Mutations in a helical minibinder against a nuclear transport factor 2 family protein

The starting design was a 76-residue minibinder that laid two helices against its target, a nuclear transport factor 2 family protein from Microbacteriaceae. All structures and outcomes described here were computed predictions, and none was measured at the bench.

Target sequence: MSTATHEIQQVIARYGWALDAHDHDALAALHHEDAEWTFAVGSHVVMGPLRGRDAIIALASTAPDGPPVQQRHVLTNIVVSDTLNGTSRATAYLTLIAAHDATPVIAATGTATFTLRETEGTWSIEMLLISFDNPPLPR

Starting design: DSEEAKEELIKAAIKMLERMMELYFEMKEEIEERAEESGDPEIIEAYMYYMERFLDYFLKKLVKFLLKMLEKAEKQ

Co-folded model of the target and the binder:
């Protein structure tokens, strides 16, 4: 496993941890200042592209009123492409688990597609597409 | 300018809301069709319950996000 592949997997892991911990400073540190973020359900883009690290963190740090629900962004089946000109692409399965009345439930399944850029030995997220499957039948 | 930036943010938020409502009805139509093919009408109710909670969460999140961004535009 290349050093770049290992470091990119760490970025992806820290992304999930930062979201789940509501660590917005850690989340910001993972994004390029000009990062883009897009959210889709099925074949439809629902939100985005949202451009800029500050806007992305503002969205991520915004929660509806009410009791917090602990989430787990589980990123698995990670495939990292070869690096070209300091840029790499990674794809992962995303399983979103949430506690609901103290019982964990699968809130969403889908994929996360990352474009990452290396700057002075540090990899950061340049583009992220979150695509929830949202199958027509709930089974 | 500040007023023009606010107008564009509001237009973008309305467009996002329209896309979410379109998604809701398109998926509802698709699920109704599949439920008829499968003979299991409970699939519709389960899916719509999930989607309504999902939509409610994202609508509230979008409104709060928009208010944050409008506040930032005022302070520039």
């Amino acid at each position: 496993m290349s050093t770049a592949t290992h470091e990119i997997q760490q970025v992806i892991a820290r992304y999930g941890w930062a979201l789940d911990a509501h660590d917005h400073d850690a989340l910001a540190a993972l994004h390029h200042e000009d990062a883009e973020w897009t959210f889709a359900v099925g074949s439809h883009v629902v939100m985005g592209p949202l451009r800029g690290r500050d806007a992305i963190i503002a969205l991520a740090s915004t929660a509806p009123d009410g009791p917090p629900v602990q989430q787990r962004h589980v990123l698995t089946n990670i495939v990292v492409s070869d690096t070209l000109n300091g840029t790499s692409r990674a794809t992962a399965y995303l399983t979103l688990i949430a506690a609901h009345d103290a019982t964990p439930v699968i809130a969403a399944t889908g994929t996360a597609t990352f474009t990452l850029r290396e700057t002075e030995g540090t990899w950061s997220i340049e583009m992220l597409l979150i695509s929830f499957d949202n199958p027509p039948l709930p089974r | 300018d500040s007023e023009e930036a606010k107008e564009e943010l509001i237009k973008a938020a309305i467009k996002m809301l329209e896309r979410m409502m379109e998604l809701y009805f398109e998926m509802k139509e698709e699920i109704e069709e599949r439920a008829e093919e499968s003979g299991d009408p409970e699939i519709i109710e389960a899916y719509m319950y999930y989607m309504e909670r999902f939509l409610d969460y994202f609508l509230k999140k979008l409104v709060k996000f928009l208010l944050k961004m409008l506040e930032k535009a005022e302070k520039q």

On the binder's first helix, Met20, Leu23 and Met27 covered the target's Val41 and Val46, and Glu26 hydrogen-bonded to its His44. On the second, Phe54, Phe58 and Phe65 met a hydrophobic stretch including the target's Phe39, Met47, Leu50 and Leu59. The binder's Tyr57 and several lysines lined the target segment from Ser61 to Asp65. Mutations below always refer to the binder, and each round was made from, and compared with, the running best.

Round 1 tried Y57N+K64L. Tyr57 had rested on the target's Pro64, while Lys64 had contacted its Thr62 and Ala63 and formed a salt bridge with Asp65. The pair was predicted to be strongly deleterious, and the binder could not be placed reliably. Losing an aromatic ring against proline may have hurt, but the two mutations could not be separated.

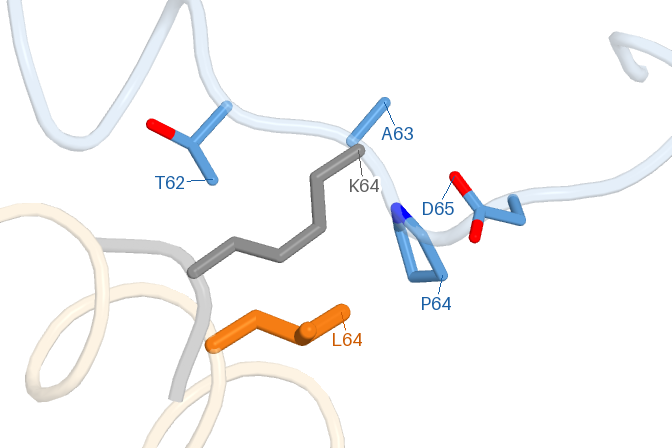
K64L, with the variant overlaid on the earlier pose near the target's Thr62, Ala63, Pro64 and Asp65 (old side chain gray, new orange, target residues blue). Dashes in these pictures mark polar contacts in a single prediction; a bond that most other predictions lack is treated as absent in the text.

In round 2, R53T+K60Y replaced an arginine with no steady target contact and a lysine lying against the target's Pro64. The predicted effect was severely deleterious. With no dependable binding arrangement, there were no contacts to explain why.

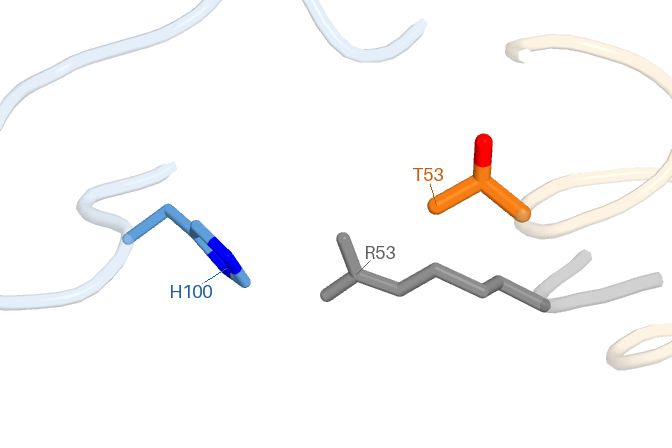
R53T, with the variant overlaid on the earlier pose near the target's His100.

Round 3, F54W+F58G, changed two rings that touched the target's Phe39, with Phe58 also reaching Met47. This was predicted to be deleterious, and the binder's position became uncertain. Tryptophan may have been too bulky, or glycine may have left a gap and loosened the helix.

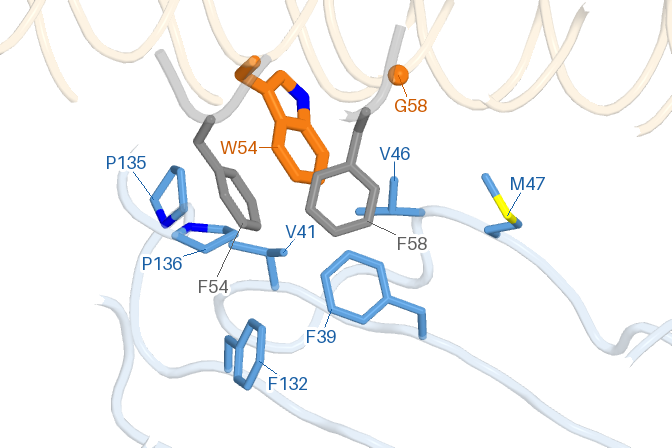
F54W+F58G among the target's Phe39, Val41, Val46, Met47, Phe132, Pro135 and Pro136.

D40W+F54V followed in round 4, altering a loop aspartate with no lasting target contact and the ring against the target's Phe39. The prediction was deleterious, again without a trustworthy placement. Valine has less reach than phenylalanine and favors helices less, though the loop tryptophan could also have been responsible.

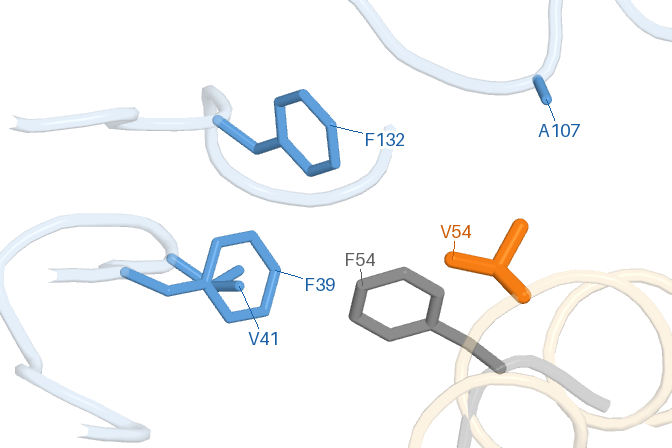
F54V near the target's Phe39, Val41, Ala107 and Phe132.

Round 5 introduced A12L+R19N. Ala12 had made no regular contact, and Arg19 had only grazed the target's Val45, Val46 and Gly48. Together they were predicted to be strongly beneficial, and the variant became the running best. Asn19 lay against the target's Val45 and hydrogen-bonded to its backbone, while Leu12 brushed its Gly48, Pro49 and Leu50. A short polar side chain plausibly suited the exposed strand backbone, although either mutation could have contributed.

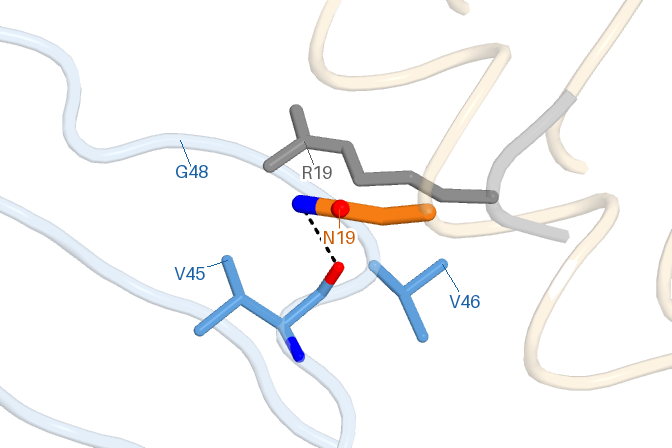
R19N beside the target's Val45, Val46 and Gly48.

Round 6 combined S2K+K64G. Ser2 had no steady partner, whereas Lys64 still touched the target's Thr62, bonded to the Ala63 backbone and paired with Asp65. The combination was predicted to be beneficial and was carried forward. Lys2 found no partner either, and Gly64 only skimmed Thr62. The binder's Phe58 moved from the target's Phe39 to Val46, so a small repositioning may have helped, but the contacts offered no clear explanation.

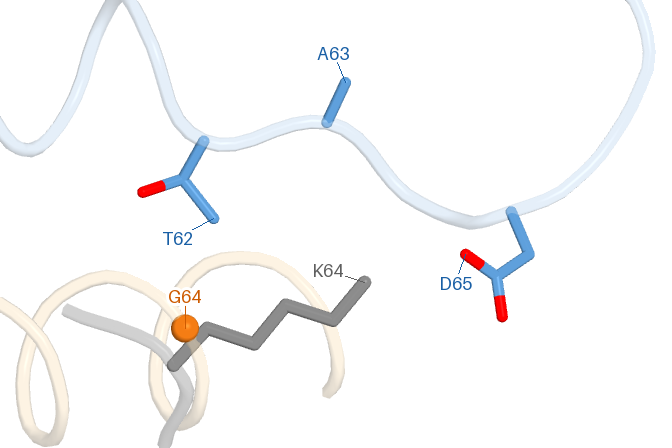
K64G beside the target's Thr62, Ala63 and Asp65.

In round 7, L23F+L55V+G64K changed a leucine on the target's Val41 and His44, another without steady target contact, and the glycine near Thr62. A large deleterious effect was predicted. Phe23 added contact with the target's Pro135 and Lys64 regained its polar bonds, yet the binder's Phe58 left the target's Val46 and Phe65 left Ala55. The restored salt bridge evidently did not compensate, perhaps for shifted packing or for a valine weakening the helix.

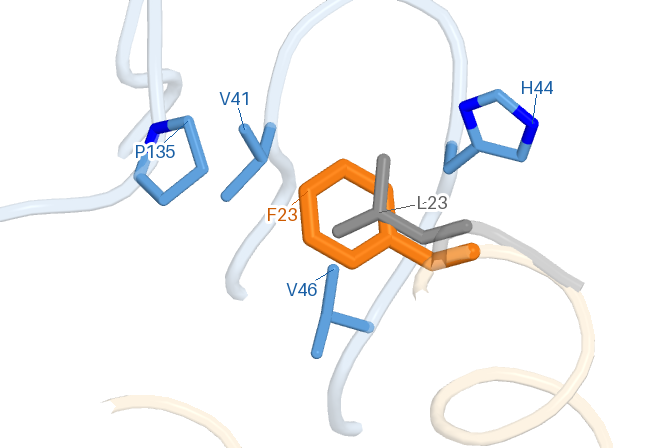
L23F near the target's Val41, His44, Val46 and Pro135.

Round 8 tested L23F+F58Q+K68I. Leu23 had sat on the target's Val41 and His44, Phe58 on Val46 and Met47, and Lys68 on Ala58, with hydrogen bonds to Ser61. This set, predicted to be beneficial, became the running best. Phe23 extended to the target's Val46, Gln58 kept Val46, and Ile68 kept Ala58. The binder's Phe54 gained the target's Val41 and Val46 and Met20 gained Met47, while Asn19 lost its backbone bond. Shrinking position 58 may have let neighboring side chains settle onto the strands. The opposite outcomes of L23F in two rounds suggested that its companions mattered.

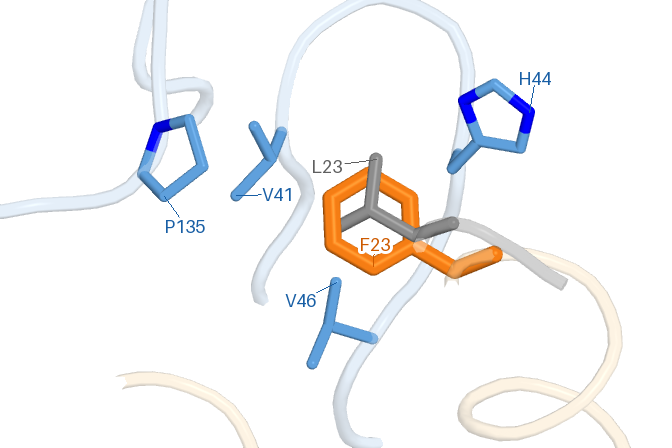
L23F with the target's Val41, His44, Val46 and Pro135.

Round 9 made F23Y+E26D, where Phe23 had covered the target's Val41, His44 and Val46, and Glu26 had touched and hydrogen-bonded to His44. The predicted result was beneficial, and both mutations were kept. The new residues preserved those contacts. Elsewhere, the binder's Tyr57 gained the target's Pro138, and Arg53 moved from Pro138 to Leu137. A hydroxyl and a shorter acid may have fitted the polar surroundings of the histidine better, but the contacts did not show this.

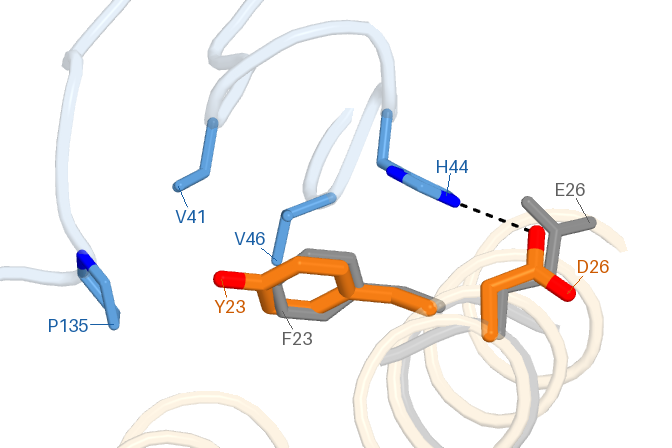
F23Y+E26D beside the target's Val41, His44, Val46 and Pro135.

F54L+F65L came in round 10. Phe54 had spanned the target's Phe39, Val41, Val46, Pro135 and Pro136, and Phe65 its Leu50, Ala55, Ala58 and Leu59. The swap was predicted to be highly deleterious. Leu65 retained its partners, but Leu54 held only the prolines, and the binder's Asp26 parted from the target's His44. This pointed toward position 54, where leucine seemed too short to bridge strands and loop, though position 65 may have shared the cost.

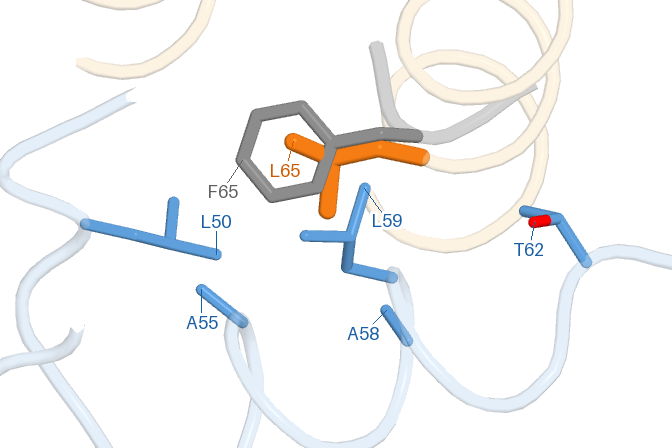
F65L against the target's Leu50, Ala55, Ala58, Leu59 and Thr62.

Round 11 applied Y23L+Y57L+M69E. Tyr23 had touched the target's Val41, His44 and Val46, Tyr57 its Pro64 and Pro138, and Met69 its Ala55 and Ala58. These were predicted to be deleterious. Leu23 lost Val46, Leu57 lost Pro138 and Glu69 lost Ala58. Reduced hydrophobic coverage probably outweighed the return of the backbone bond from the binder's Asn19.

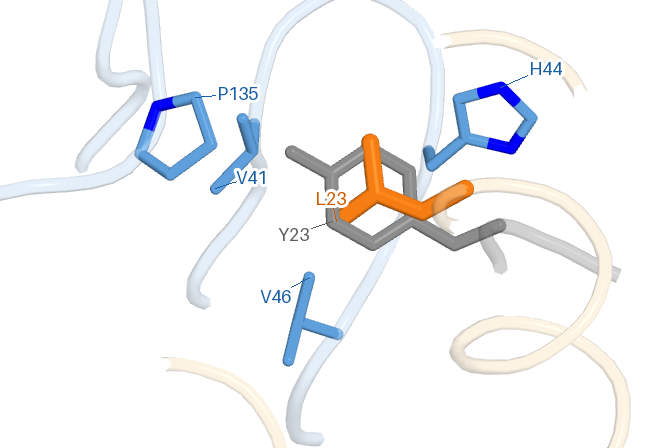
Y23L near the target's Val41, His44, Val46 and Pro135.

In round 12, Y57W+F65A altered the tyrosine between the target's Pro64 and Pro138 and the ring over its Leu50, Ala55, Ala58 and Leu59. The outcome was predicted to be sharply deleterious. Trp57 traded Pro64 for Pro136, Ala65 kept only Ala58 and Leu59, and the binder's Lys60 and Lys61 also left the target's Pro64. Alanine likely underfilled its patch, while the larger ring may have disturbed the fit between loops.

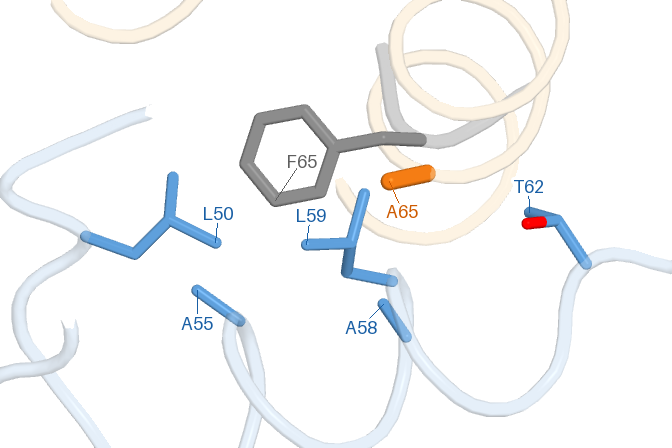
F65A facing the target's Leu50, Ala55, Ala58, Leu59 and Thr62.

Round 13 paired N19Y+Y57L. Asn19 by then only brushed the target's Val45 and Gly48, and Tyr57 lay against Pro64 and Pro138. Prediction marked the pair as deleterious. Tyr19 settled on Val45, but Leu57 had no consistent contact, suggesting that leucine could not replace a flat ring between the prolines.

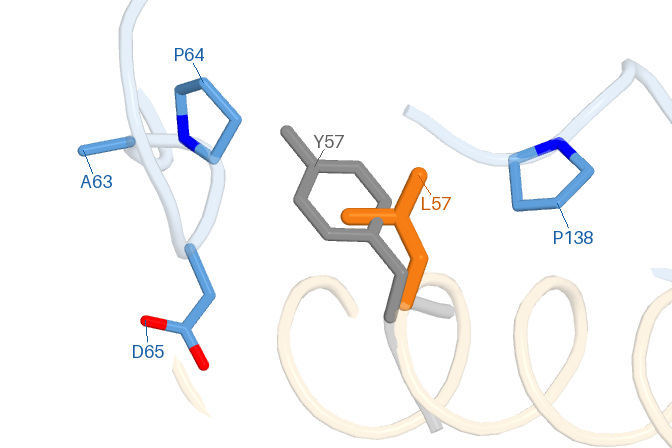
Y57L near the target's Ala63, Pro64, Asp65 and Pro138.

Round 14, Y23M+F54S+Y57V, replaced the ring on the target's Val41, His44 and Val46, the ring bridging its strands to Pro135 and Pro136, and the ring between Pro64 and Pro138. It was predicted to be heavily deleterious. Met23 kept its partners, but Ser54 offered only a hydrogen bond to the target's Pro136 backbone, and Val57 scarcely reached Pro138. That bond was probably a poor exchange for broad nonpolar packing.

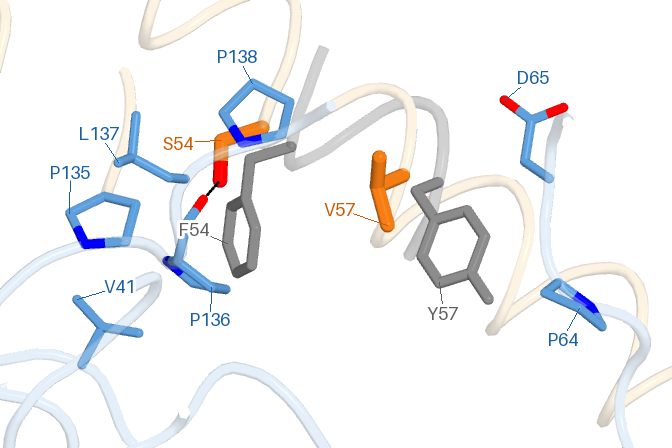
F54S+Y57V among the target's Val41, Pro64, Asp65, Pro135, Pro136, Leu137 and Pro138.

For round 15, the mutations were M20L+E22L+D56P. Met20 had contacted the target's Met47, Glu22 had grazed His44, and Asp56 had sat near the like-charged Asp65. The predicted change was strongly deleterious. Leu20 switched to Val46, Leu22 still only grazed His44, and Pro56 made no steady contact. The binder's Tyr50, Arg53 and Phe54 all lost interactions with the target's C-terminal loop. Proline probably distorted the second helix, outweighing any relief of charge repulsion.

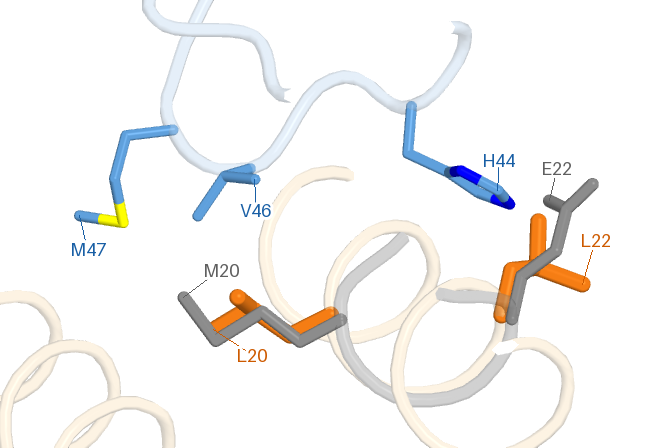
M20L+E22L beside the target's His44, Val46 and Met47.

Round 16 brought M16L+Y23F+R53A. Met16 had touched the target's Met47 and Leu50, Tyr23 its Val41, His44 and Val46, and Arg53 its Leu137. This was predicted to be deleterious. Leu16 exchanged Leu50 for Gly48, Phe23 kept its partners, and Ala53 met Pro138. The binder's Tyr50 lost the target's Pro135 and Tyr57 lost Pro138, so a looser fit along that loop was a plausible cause.

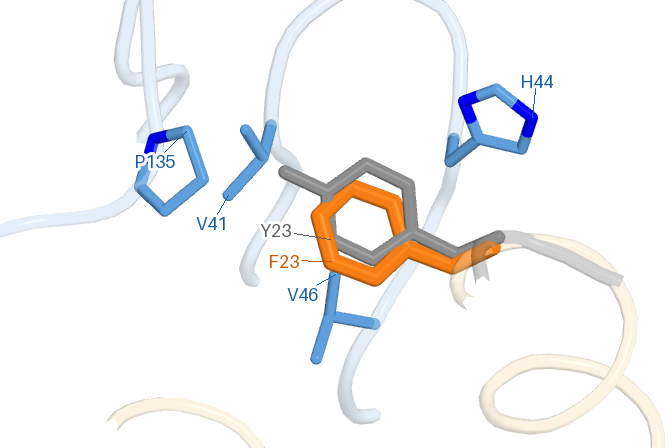
Y23F beside the target's Val41, His44, Val46 and Pro135.

The best design overall came from round 9 and carried S2K+A12L+R19N+L23Y+E26D+F58Q+K64G+K68I. It was predicted to be a large improvement on the start, with a confidently modelled interface.

Final design: DKEEAKEELIKLAIKMLENMMEYYFDMKEEIEERAEESGDPEIIEAYMYYMERFLDYQLKKLVGFLLIMLEKAEKQ

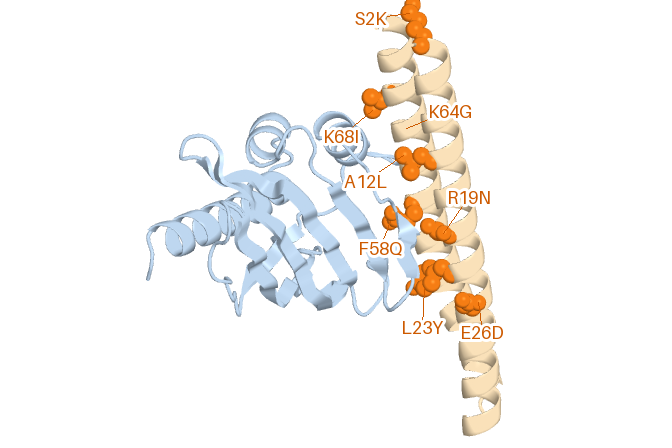
The whole final complex, with the target pale blue, the binder pale orange and side chains that differ from the start as orange spheres.

For this target, the predictions favored aromatic side chains across shallow hydrophobic surfaces. On the binder, that meant Phe54 bridging the target's strands to Pro135 and Pro136, Tyr57 between its Pro64 and Pro138, Phe65 over its Leu50 and Leu59, and Tyr23 on its Val41, His44 and Val46. The binder's Met16, Met20, Ile68 and Met69 extended the nonpolar coverage. Polar anchors ran from its Asp26 to the target's His44, from Tyr50 and Lys61 to target backbone, and from Lys60 to the target's Asp65. Phenylalanine at binder position 58 and lysines at 64 and 68 proved dispensable. The predictions argued against shrinking or enlarging the rings at 54 and 57, shrinking the ring at 65, or putting proline inside the second helix. Because every round combined mutations, these preferences remained inferences rather than isolated effects.